# Side-chain changes in a minibinder against a globin-like antigen

An arginine projects from one of the target's helices, and acidic, aliphatic and aromatic side chains of the binder gather around it. The target is the globin-like host-protective antigen from Strongyloidea, and the binder is a 67-residue minibinder with three helices. All structures and binding effects described here are inferred by computation, not observed in experiments.

Target sequence: MRFLLLAAFVAYAYAKSDEEIRKDALSALDVVPLGSTPEKLENGREFYKYFFTNHQDLRKYFKGAETFTADDIAKSDRFKKLGNQLLLSVHLAADTYDNEMIFRAFVRDTIDRHVDRGLDPKLWKEFWSIYQKFLESKGKTLSADQKAAFDAIGTRFNDEAQKQLAHHGLPHT

Starting binder sequence: MLNKKEKKLFFKLDKAVIGNDDYTDDELEKHAERLIEDLEKNSPPDNPKELPLQIIKYMKKFLEKEK

The two are predicted to dock like this:
């Protein structure tokens, strides 16, 4: 009985269309809108302030910034630029989710540009959970549908990411 | 296949959206060319520009949302 309810819940969640998942993910991103105003340009840097505060063991992947604090991130032109690029990439991944071939090509390209970084392959999935928590740290209570949309994006992103790592002969999950 | 003007536009947009400070412009262009080839390979055989042109449209949308 209990396992039948779990199977039905999983089947129900899987039934959402890519277009619905796109909409739900984009609505979650409303708390970090794209923009050229000083306030909007900081949304990307704010992710790295969050990341370097809450995931200090992962700072080792950022050469020259392995011990940066949120205060160091706040003053860093490097992380202003990296933050904005990441914000654009997250918005792009969400907005293209309803075009699976484009979405997956972006994932492959992302992996291709990171092959020399020695990243733990699990991080390509974990990023999406971290980003979801970051959105909540901005004062956003995500709905069940918004959380499910980010979980779906993370699952598809990771599926393609691990295939592309394997294609490169790199460690993969 | 994208023509020369379309490839230059693709690279300009790709650098602005995806970019990577660790790479030179030549290295970024090589990555962009690989992405174009991947997209063309996955486009319908009778319209190899379909996916590259769609991604150009997405990238323009992101850079123009700043109004």
């Amino acid at each position: 009985m209990r396992f039948l309810l779990l199977a039905a819940f999983v089947a129900y969640a899987y039934a959402k269309s890519d277009e619905e998942i796109r909409k739900d993910a984009l609505s979650a991103l409303d708390v970090v809108p794209l923009g050229s105003t000083p306030e909007k340009l900081e949304n990307g840097r704010e992710f790295y302030k969050y990341f370097f505060t809450n995931h200090q063991d992962l700072r080792k992947y950022f050469k020259g910034a392995e011990t940066f604090t949120a205060d160091d991130i706040a003053k860093s032109d490097r992380f202003k630029k990296l933050g904005n690029q990441l914000l654009l990439s997250v918005h792009l991944a969400a907005d293209t989710y309803d075009n699976e071939m484009i979405f997956r090509a972006f994932v492959r390209d992302t992996i291709d540009r990171h092959v020399d970084r020695g990243l733990d392959p699990k991080l390509w999935k974990e990023f999406w959970s971290i980003y979801q928590k970051f959105l909540e740290s901005k004062g956003k209570t995500l709905s069940a549908d918004q959380k499910a949309a980010f979980d779906a994006i993370g699952t598809r992103f990771n599926d393609e990411a691990q295939k592309q790592l394997a294609h490169h002969g790199l460690p993969h999950t | 296949m994208l023509n020369k003007k379309e490839k230059k536009l693709f690279f300009k947009l790709d650098k602005a959206v995806i970019g990577n400070d660790d790479y030179t412009d030549d290295e970024l262009e090589k990555h962009a060319e690989r992405l174009i080839e991947d997209l063309e390979k996955n486009s319908p055989p009778d319209n190899p520009k379909e996916l590259p042109l769609q991604i150009i449209k997405y990238m323009k949308k992101f850079l123009e949302k700043e109004k």

The arginine is target Arg113. Binder helix 1 and the loop after it lie against this residue, helix 2 runs past target Ala105, Arg108 and Asp109, and helix 3 stretches from target Ile102 to the loop around target Leu34. Each mutant is made from, and compared with, the best design so far, called the incumbent.

## 1. Ile18Val

Predicted binding after Ile18Val is far worse than that of the starting design. Ile18, on binder helix 1, rests against target Phe106 and Arg113. Valine, one carbon smaller, only grazes Arg113 and Gln85, and binder Tyr58 also loses contact with target Asp95. The shorter side chain probably leaves this part of the interface underfilled. Ile18 stays.

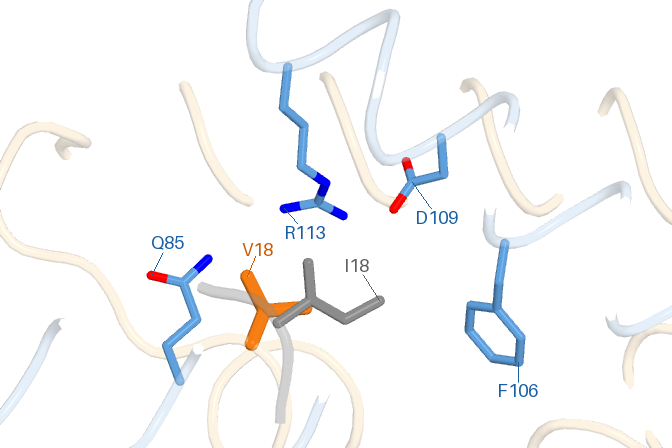
Ile18Val, with the old side chain in gray, the new one in orange, and target Gln85, Phe106, Asp109 and Arg113 in blue. Each close-up shows one of several predicted models, with close polar atoms joined by dashes; the discussion ignores those that don't recur across predictions.

## 2. Phe62Val

The model says Phe62Val greatly weakens the interface. Phe62, on binder helix 3, sits among target Leu34, His91, Leu92 and Asp95. The mutant cannot be placed reliably on the target, so its contacts are unknown. A small branched side chain probably cannot span the patch that the ring covers, and valine also suits helices less well. The change is dropped.

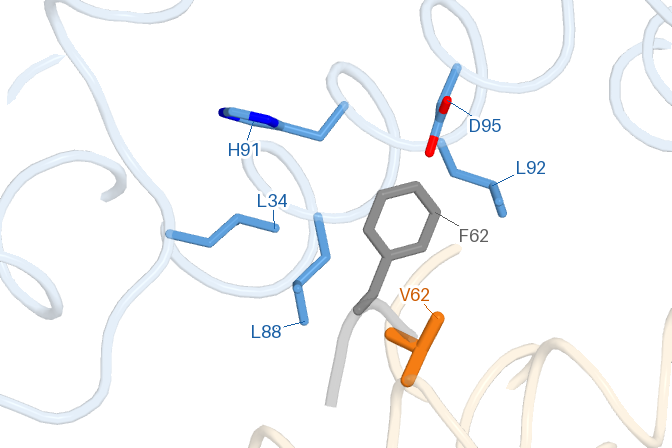
Phe62Val laid onto the incumbent's pose, with target Leu34, Leu88, His91, Leu92 and Asp95.

## 3. Gln54Ile/Lys61His

As a result of Gln54Ile/Lys61His, predicted affinity falls sharply. On binder helix 3, Gln54 hydrogen-bonds to target Asn99 and touches Ile102, while Lys61 forms a salt bridge with target Asp95 despite the nearby positive charge of Arg22. No dependable bound structure emerges for the mutant. Isoleucine cannot make the hydrogen bond and histidine is mostly uncharged, so either change could be responsible. Neither is kept.

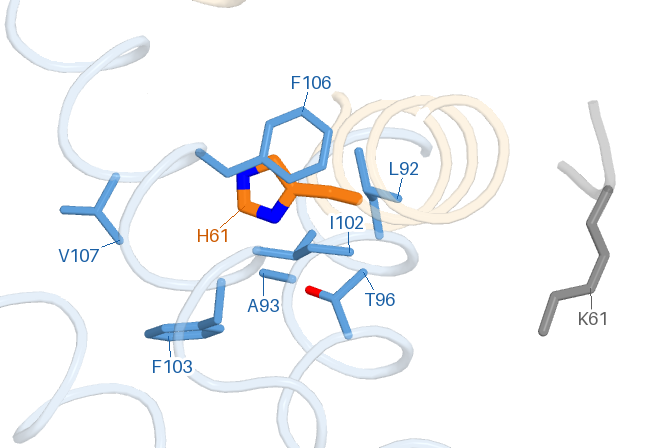
Lys61His laid onto the incumbent's pose, with target residues including Leu92, Thr96, Ile102 and Phe106.

## 4. Leu35Ile

With Leu35Ile, computed binding is much poorer than the incumbent's. Leu35, on binder helix 2, lies against target Ala105 and Asp109, whereas the mutant's position on the target is uncertain. The two side chains are equal in size, which points to shape: branching next to the backbone may fit badly where helices approach closely. Leucine remains.

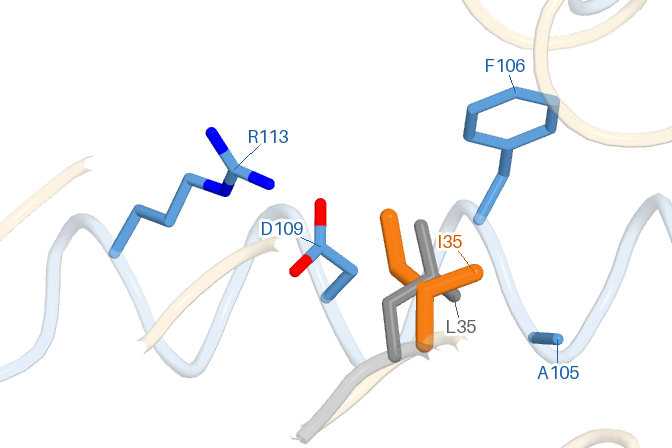
Leu35Ile superposed on the incumbent's pose, with target Ala105, Phe106, Asp109 and Arg113.

## 5. Leu35Ser/Lys61Tyr

In the model, Leu35Ser/Lys61Tyr severely weakens the interface, and no clear binding mode is found. Serine offers little of the nonpolar surface that binder Leu35 presents to target Ala105 and Asp109. Tyrosine lacks the charge that pairs binder Lys61 with target Asp95. Both are plausible costs, but their shares cannot be separated. The incumbent is unchanged.

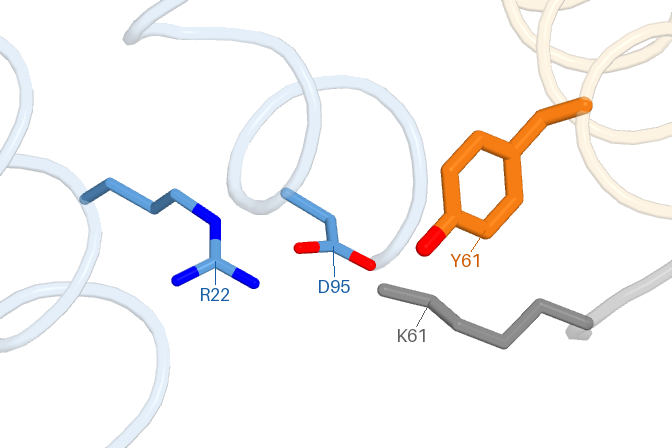
Lys61Tyr laid onto the incumbent's pose, with target Arg22 and Asp95.

## 6. Asp22Tyr/Tyr58Asp

Following Asp22Tyr/Tyr58Asp, expected affinity drops steeply. Asp22, in the binder loop after helix 1, forms a salt bridge with target Arg117, and Tyr58 on helix 3 covers target Asp95, Thr96 and Ile102. The mutant has no trustworthy placement. Replacing a broad ring with a negative charge near Asp95 looks unfavorable, although the loop change may contribute too. Both are discarded.

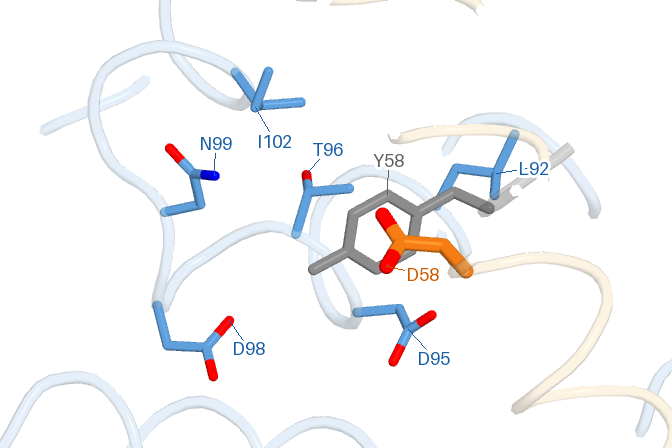
Tyr58Asp with target residues including Asp95, Thr96, Asn99 and Ile102.

## 7. Lys7Arg/Arg34Lys

Modelled binding after Lys7Arg/Arg34Lys is far below the incumbent's. Lys7, on binder helix 1, makes no lasting contact with the target, and Arg34, on helix 2, only brushes target Asp112. Both changes preserve charge, yet the model cannot settle on a complex. The contacts do not explain this result, and the pair is dropped.

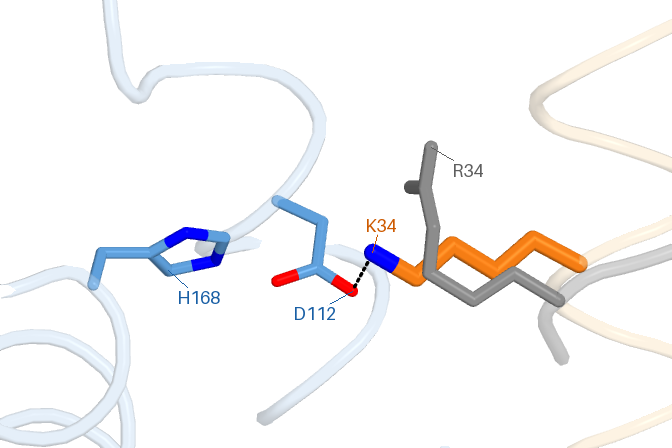
Arg34Lys with target Asp112 and His168.

## 8. Asp14Ser/Leu39Ile

The model indicates that Asp14Ser/Leu39Ile leaves the interface much weaker. Asp14, on binder helix 1, forms a salt bridge with target Arg113 but sits near the equally negative Asp109. Leu39, on binder helix 2, contacts target Ala105. The mutant's docking is too uncertain to read. Serine may give up the salt bridge without adding packing, or isoleucine may fit poorly against Ala105. Neither is carried forward.

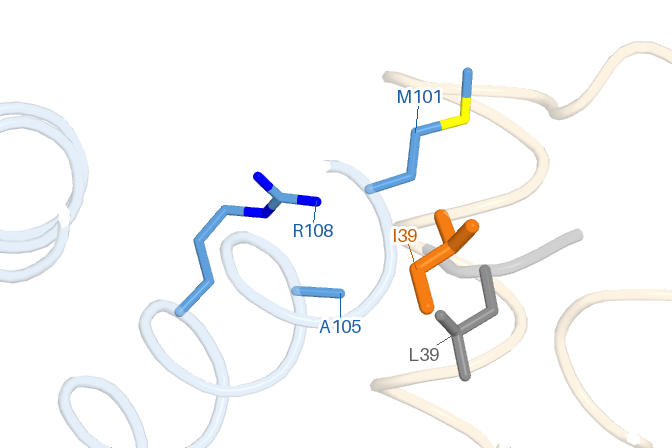
Leu39Ile with target Met101, Ala105 and Arg108.

## 9. Asp14Tyr

As a result of Asp14Tyr, predicted affinity increases greatly. Aspartate at this helix 1 position is attracted to target Arg113 but faces the like charge of Asp109. Tyrosine hydrogen-bonds to both and lies against Asp109. The likely benefit is that a neutral ring with a hydroxyl can serve both partners, removing repulsion while adding surface.

The binder loop also adjusts: Asn20 meets target Leu82, Asp22 pairs with target Arg78, and Asp21 comes near the like-charged target Asp77. Binder Ile18 loses its contact with target Phe106, as does binder Gln54 with target Ile102. This mutant becomes the incumbent.

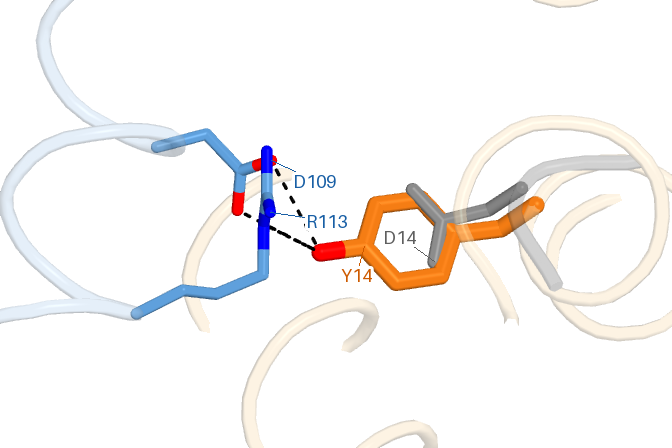
Asp14Tyr with target Asp109 and Arg113.

## 10. Asp38Gln

Binding after Asp38Gln is predicted to be far worse than that of the new incumbent. Asp38, on binder helix 2, forms a salt bridge with target Arg108, and the glutamine mutant finds no well-defined seat on the target. Glutamine can still hydrogen-bond, but it is longer and neutral, which suggests that the charge pair matters. Asp38 stays.

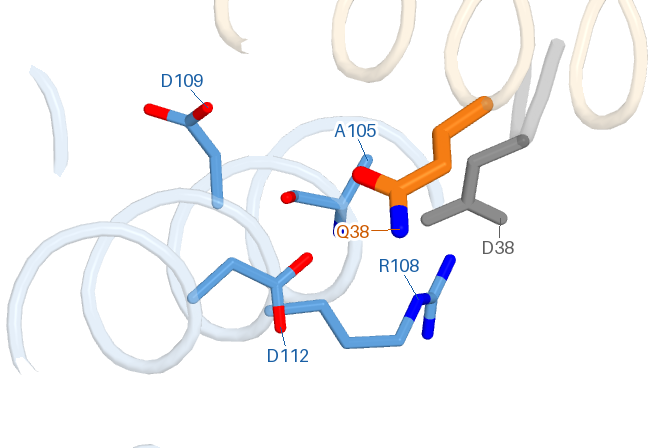
Asp38Gln with target Ala105, Arg108, Asp109 and Asp112.

## 11. Ile55Val

The model says Ile55Val leaves the interface about as strong as before. At this position on binder helix 3, both side chains touch target Ile102 and Phe106. Elsewhere, binder Leu35 gains contact with Phe106, and binder Asp22 loses its salt bridge to target Arg78. Valine apparently preserves enough nonpolar contact, but without a gain it is not adopted.

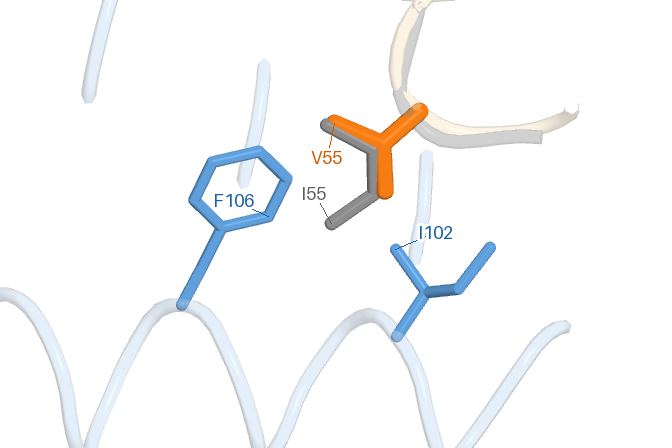
Ile55Val with target Ile102 and Phe106.

## 12. Ile55Phe/Glu66Met

With Ile55Phe/Glu66Met, computed affinity increases. Phe55 presents a larger surface to the same target residues, Ile102 and Phe106. At the end of binder helix 3, Glu66 has backbone hydrogen bonding with target Ser36, hydrogen-bonds to Asn84 and touches Leu88. Methionine gives up those bonds and nestles against target Leu34, Gly35 and Leu88.

Binder Phe62 now reaches Leu88 too, and binder Lys67 makes a backbone hydrogen bond to Ser36. Fuller hydrophobic coverage along helix 3 probably accounts for the gain, though neither change can be credited alone. Both join Tyr14 in the incumbent.

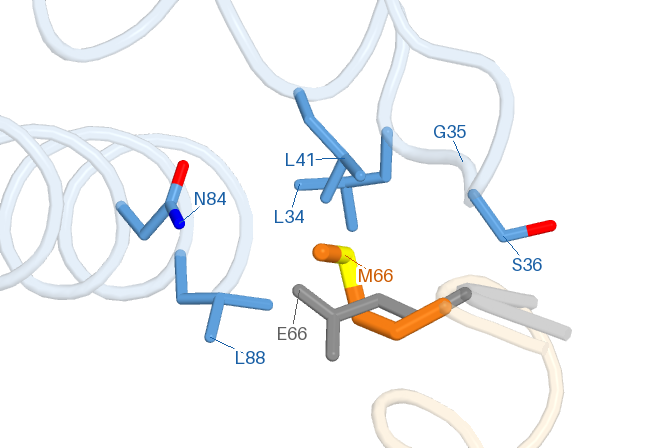
Glu66Met with target residues including Leu34, Gly35, Ser36, Asn84 and Leu88.

## 13. His31Glu/Leu39Phe

Expected binding after His31Glu/Leu39Phe is far weaker than the incumbent's. On binder helix 2, His31 leans on target Arg113 and Leu39 on target Ala105. The mutant yields no credible bound arrangement. Glutamate could in principle pair with Arg113, but target Asp109 and Asp112 are nearby, and phenylalanine may be too bulky opposite Ala105. The cause is unresolved, and both changes are dropped.

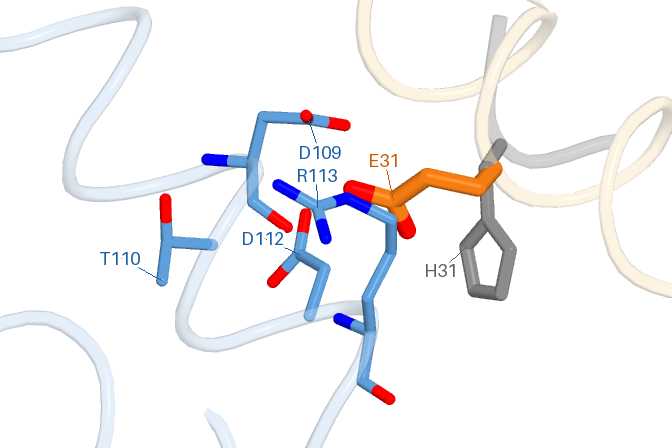
His31Glu superposed on the incumbent's pose, with target Asp109, Thr110, Asp112 and Arg113.

## 14. Ile18Phe/Asp22Ile

According to the model, Ile18Phe/Asp22Ile leaves interface strength essentially unchanged. Binder Phe18 keeps isoleucine's contact with target Arg113 and extends to Phe106. Binder Ile22 forfeits the salt bridge to target Arg78 and only skims Arg117. Nearby, binder Gly19 gains a backbone hydrogen bond to target Gln85, while binder Asn20 leaves target Leu82. Gains and losses may cancel, or each may be small. The incumbent stands.

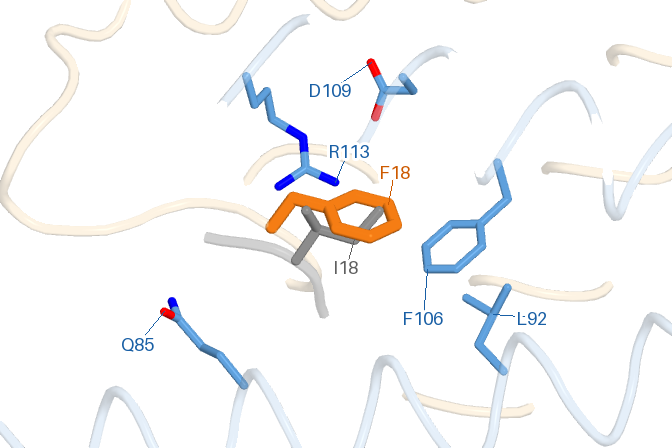
Ile18Phe in the double mutant, with target Gln85, Leu92, Phe106, Asp109 and Arg113.

## 15. Ile18Phe

With Ile18Phe alone, predicted affinity holds. The ring again touches target Phe106 and Arg113, and both its backbone and binder Asn20 hydrogen-bond to target Gln85. Binder Asp22, although present, no longer pairs with target Arg78. Taken with the previous mutant, this suggests that extra bulk at position 18 brings no net benefit and that Asp22Ile costs little beside it. Ile18 is retained.

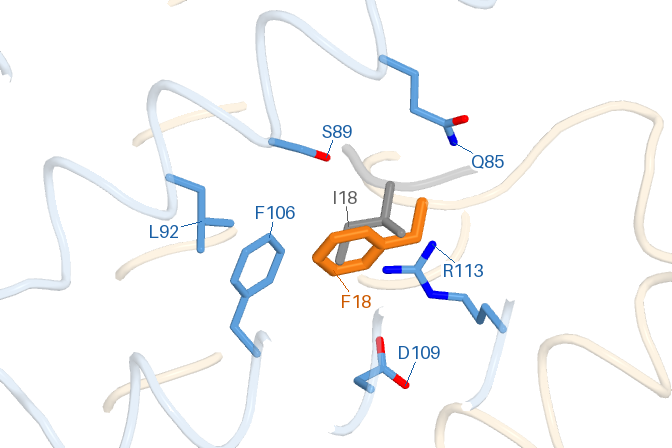
Ile18Phe with target residues including Gln85, Ser89, Phe106 and Arg113.

## 16. Asp22Gly/His31Trp

Computed binding after Asp22Gly/His31Trp is on par with the incumbent's. Glycine removes the loop's salt bridge to target Arg78 and makes no persistent contact, while tryptophan rests on target Arg113 as histidine does. Binder Val17 gains target Leu88, binder Asp21 replaces Asn20 against target Leu82, and binder Ile18 and Tyr23 stop packing against Arg113. This region seems able to rearrange at little net cost. Neither change is kept.

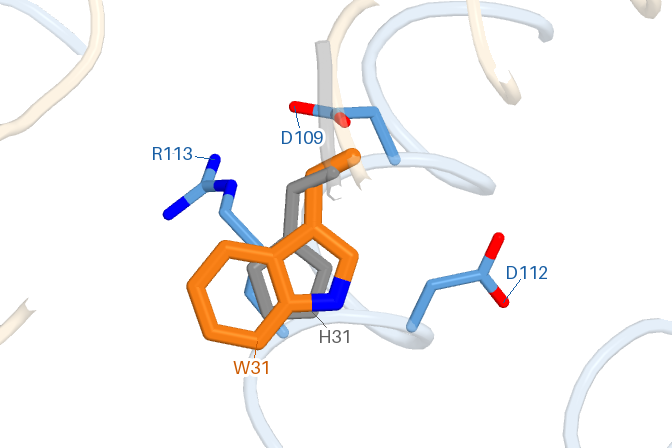
His31Trp with target Asp109, Asp112 and Arg113.

## 17. Tyr23Lys

The model says Tyr23Lys leaves the interface roughly as strong. Tyr23, in the binder loop, lies along target Arg113 and hydrogen-bonds to its backbone and to Arg117. Lysine preserves the Arg113 interactions, which may explain the tolerance, but puts a positive charge near Arg117. Binder Gly19 and His31 gain contacts with target Gln85 and Asp112 respectively, while binder Ile18, Asn20 and Asp22 lose theirs with Arg113, Leu82 and Arg78. Tyr23 stays.

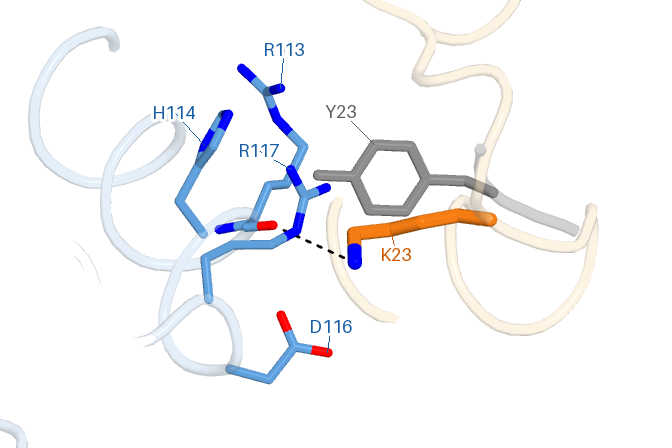
Tyr23Lys with target Arg113, His114, Asp116 and Arg117.

## 18. Phe11Ile

After Phe11Ile, expected affinity stays about level. Neither side chain at this position on binder helix 1 engages the target consistently, which probably explains the indifference. Elsewhere, binder Arg34 settles against target Asp112 without evident benefit. The change is not carried forward.

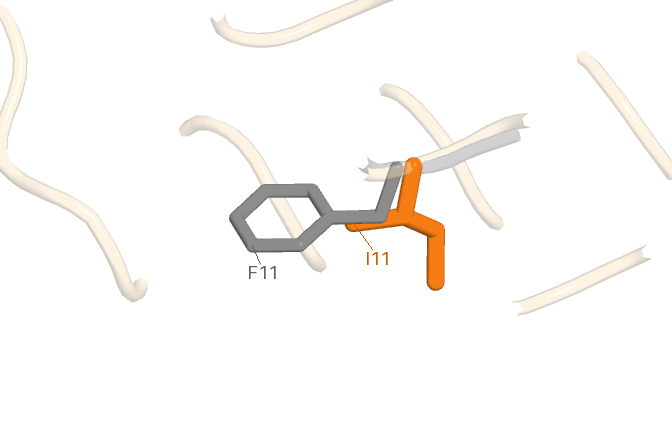
Phe11Ile, with no target residue close enough to be drawn.

## The best design and what the target wants

The best design of the series carries Asp14Tyr/Ile55Phe/Glu66Met. It is predicted to bind far better than the starting design, and its interface is modelled with confidence.

Final binder sequence: MLNKKEKKLFFKLYKAVIGNDDYTDDELEKHAERLIEDLEKNSPPDNPKELPLQFIKYMKKFLEKMK

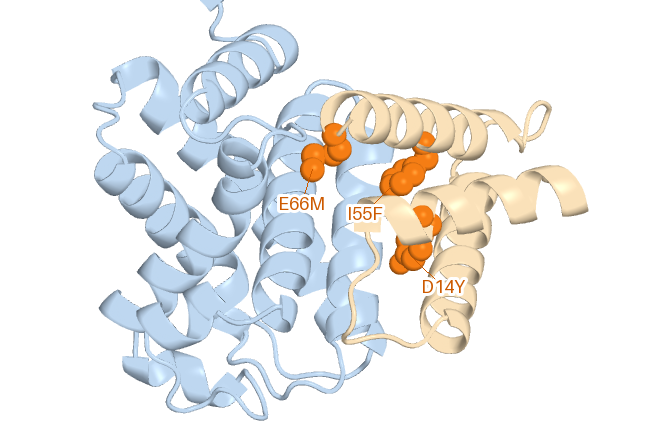
The final complex, with the target in pale blue, the binder in pale orange, and the side chains that differ from the start as orange spheres.

At target Asp109 and Arg113, the predictions favor tyrosine at binder position 14, a neutral residue that can hydrogen-bond to both. Beside it, position 18 does best with a hydrophobic side chain larger than valine. On binder helix 2, they favor leucine at 35 against target Ala105 and aspartate at 38 opposite target Arg108.

Along binder helix 3, they favor broad nonpolar coverage: phenylalanine at 62 in the patch around target Leu34 and Leu92, and the combination of Phe55 over target Ile102 and Phe106 with Met66 near target Leu34 and Leu88. Binder Leu39, Gln54, Tyr58 and Lys61 also seem worth keeping, although the evidence comes only from double mutants. Binder positions 11, 22 and 23 tolerate some variation, and 31 accepts tryptophan alongside Gly22.

The changes to avoid, by these predictions, are shrinking positions 18 or 62 to valine, branching next to the backbone at 35, trading the charge at 38 for an amide, and placing an acid at 14 next to target Asp109.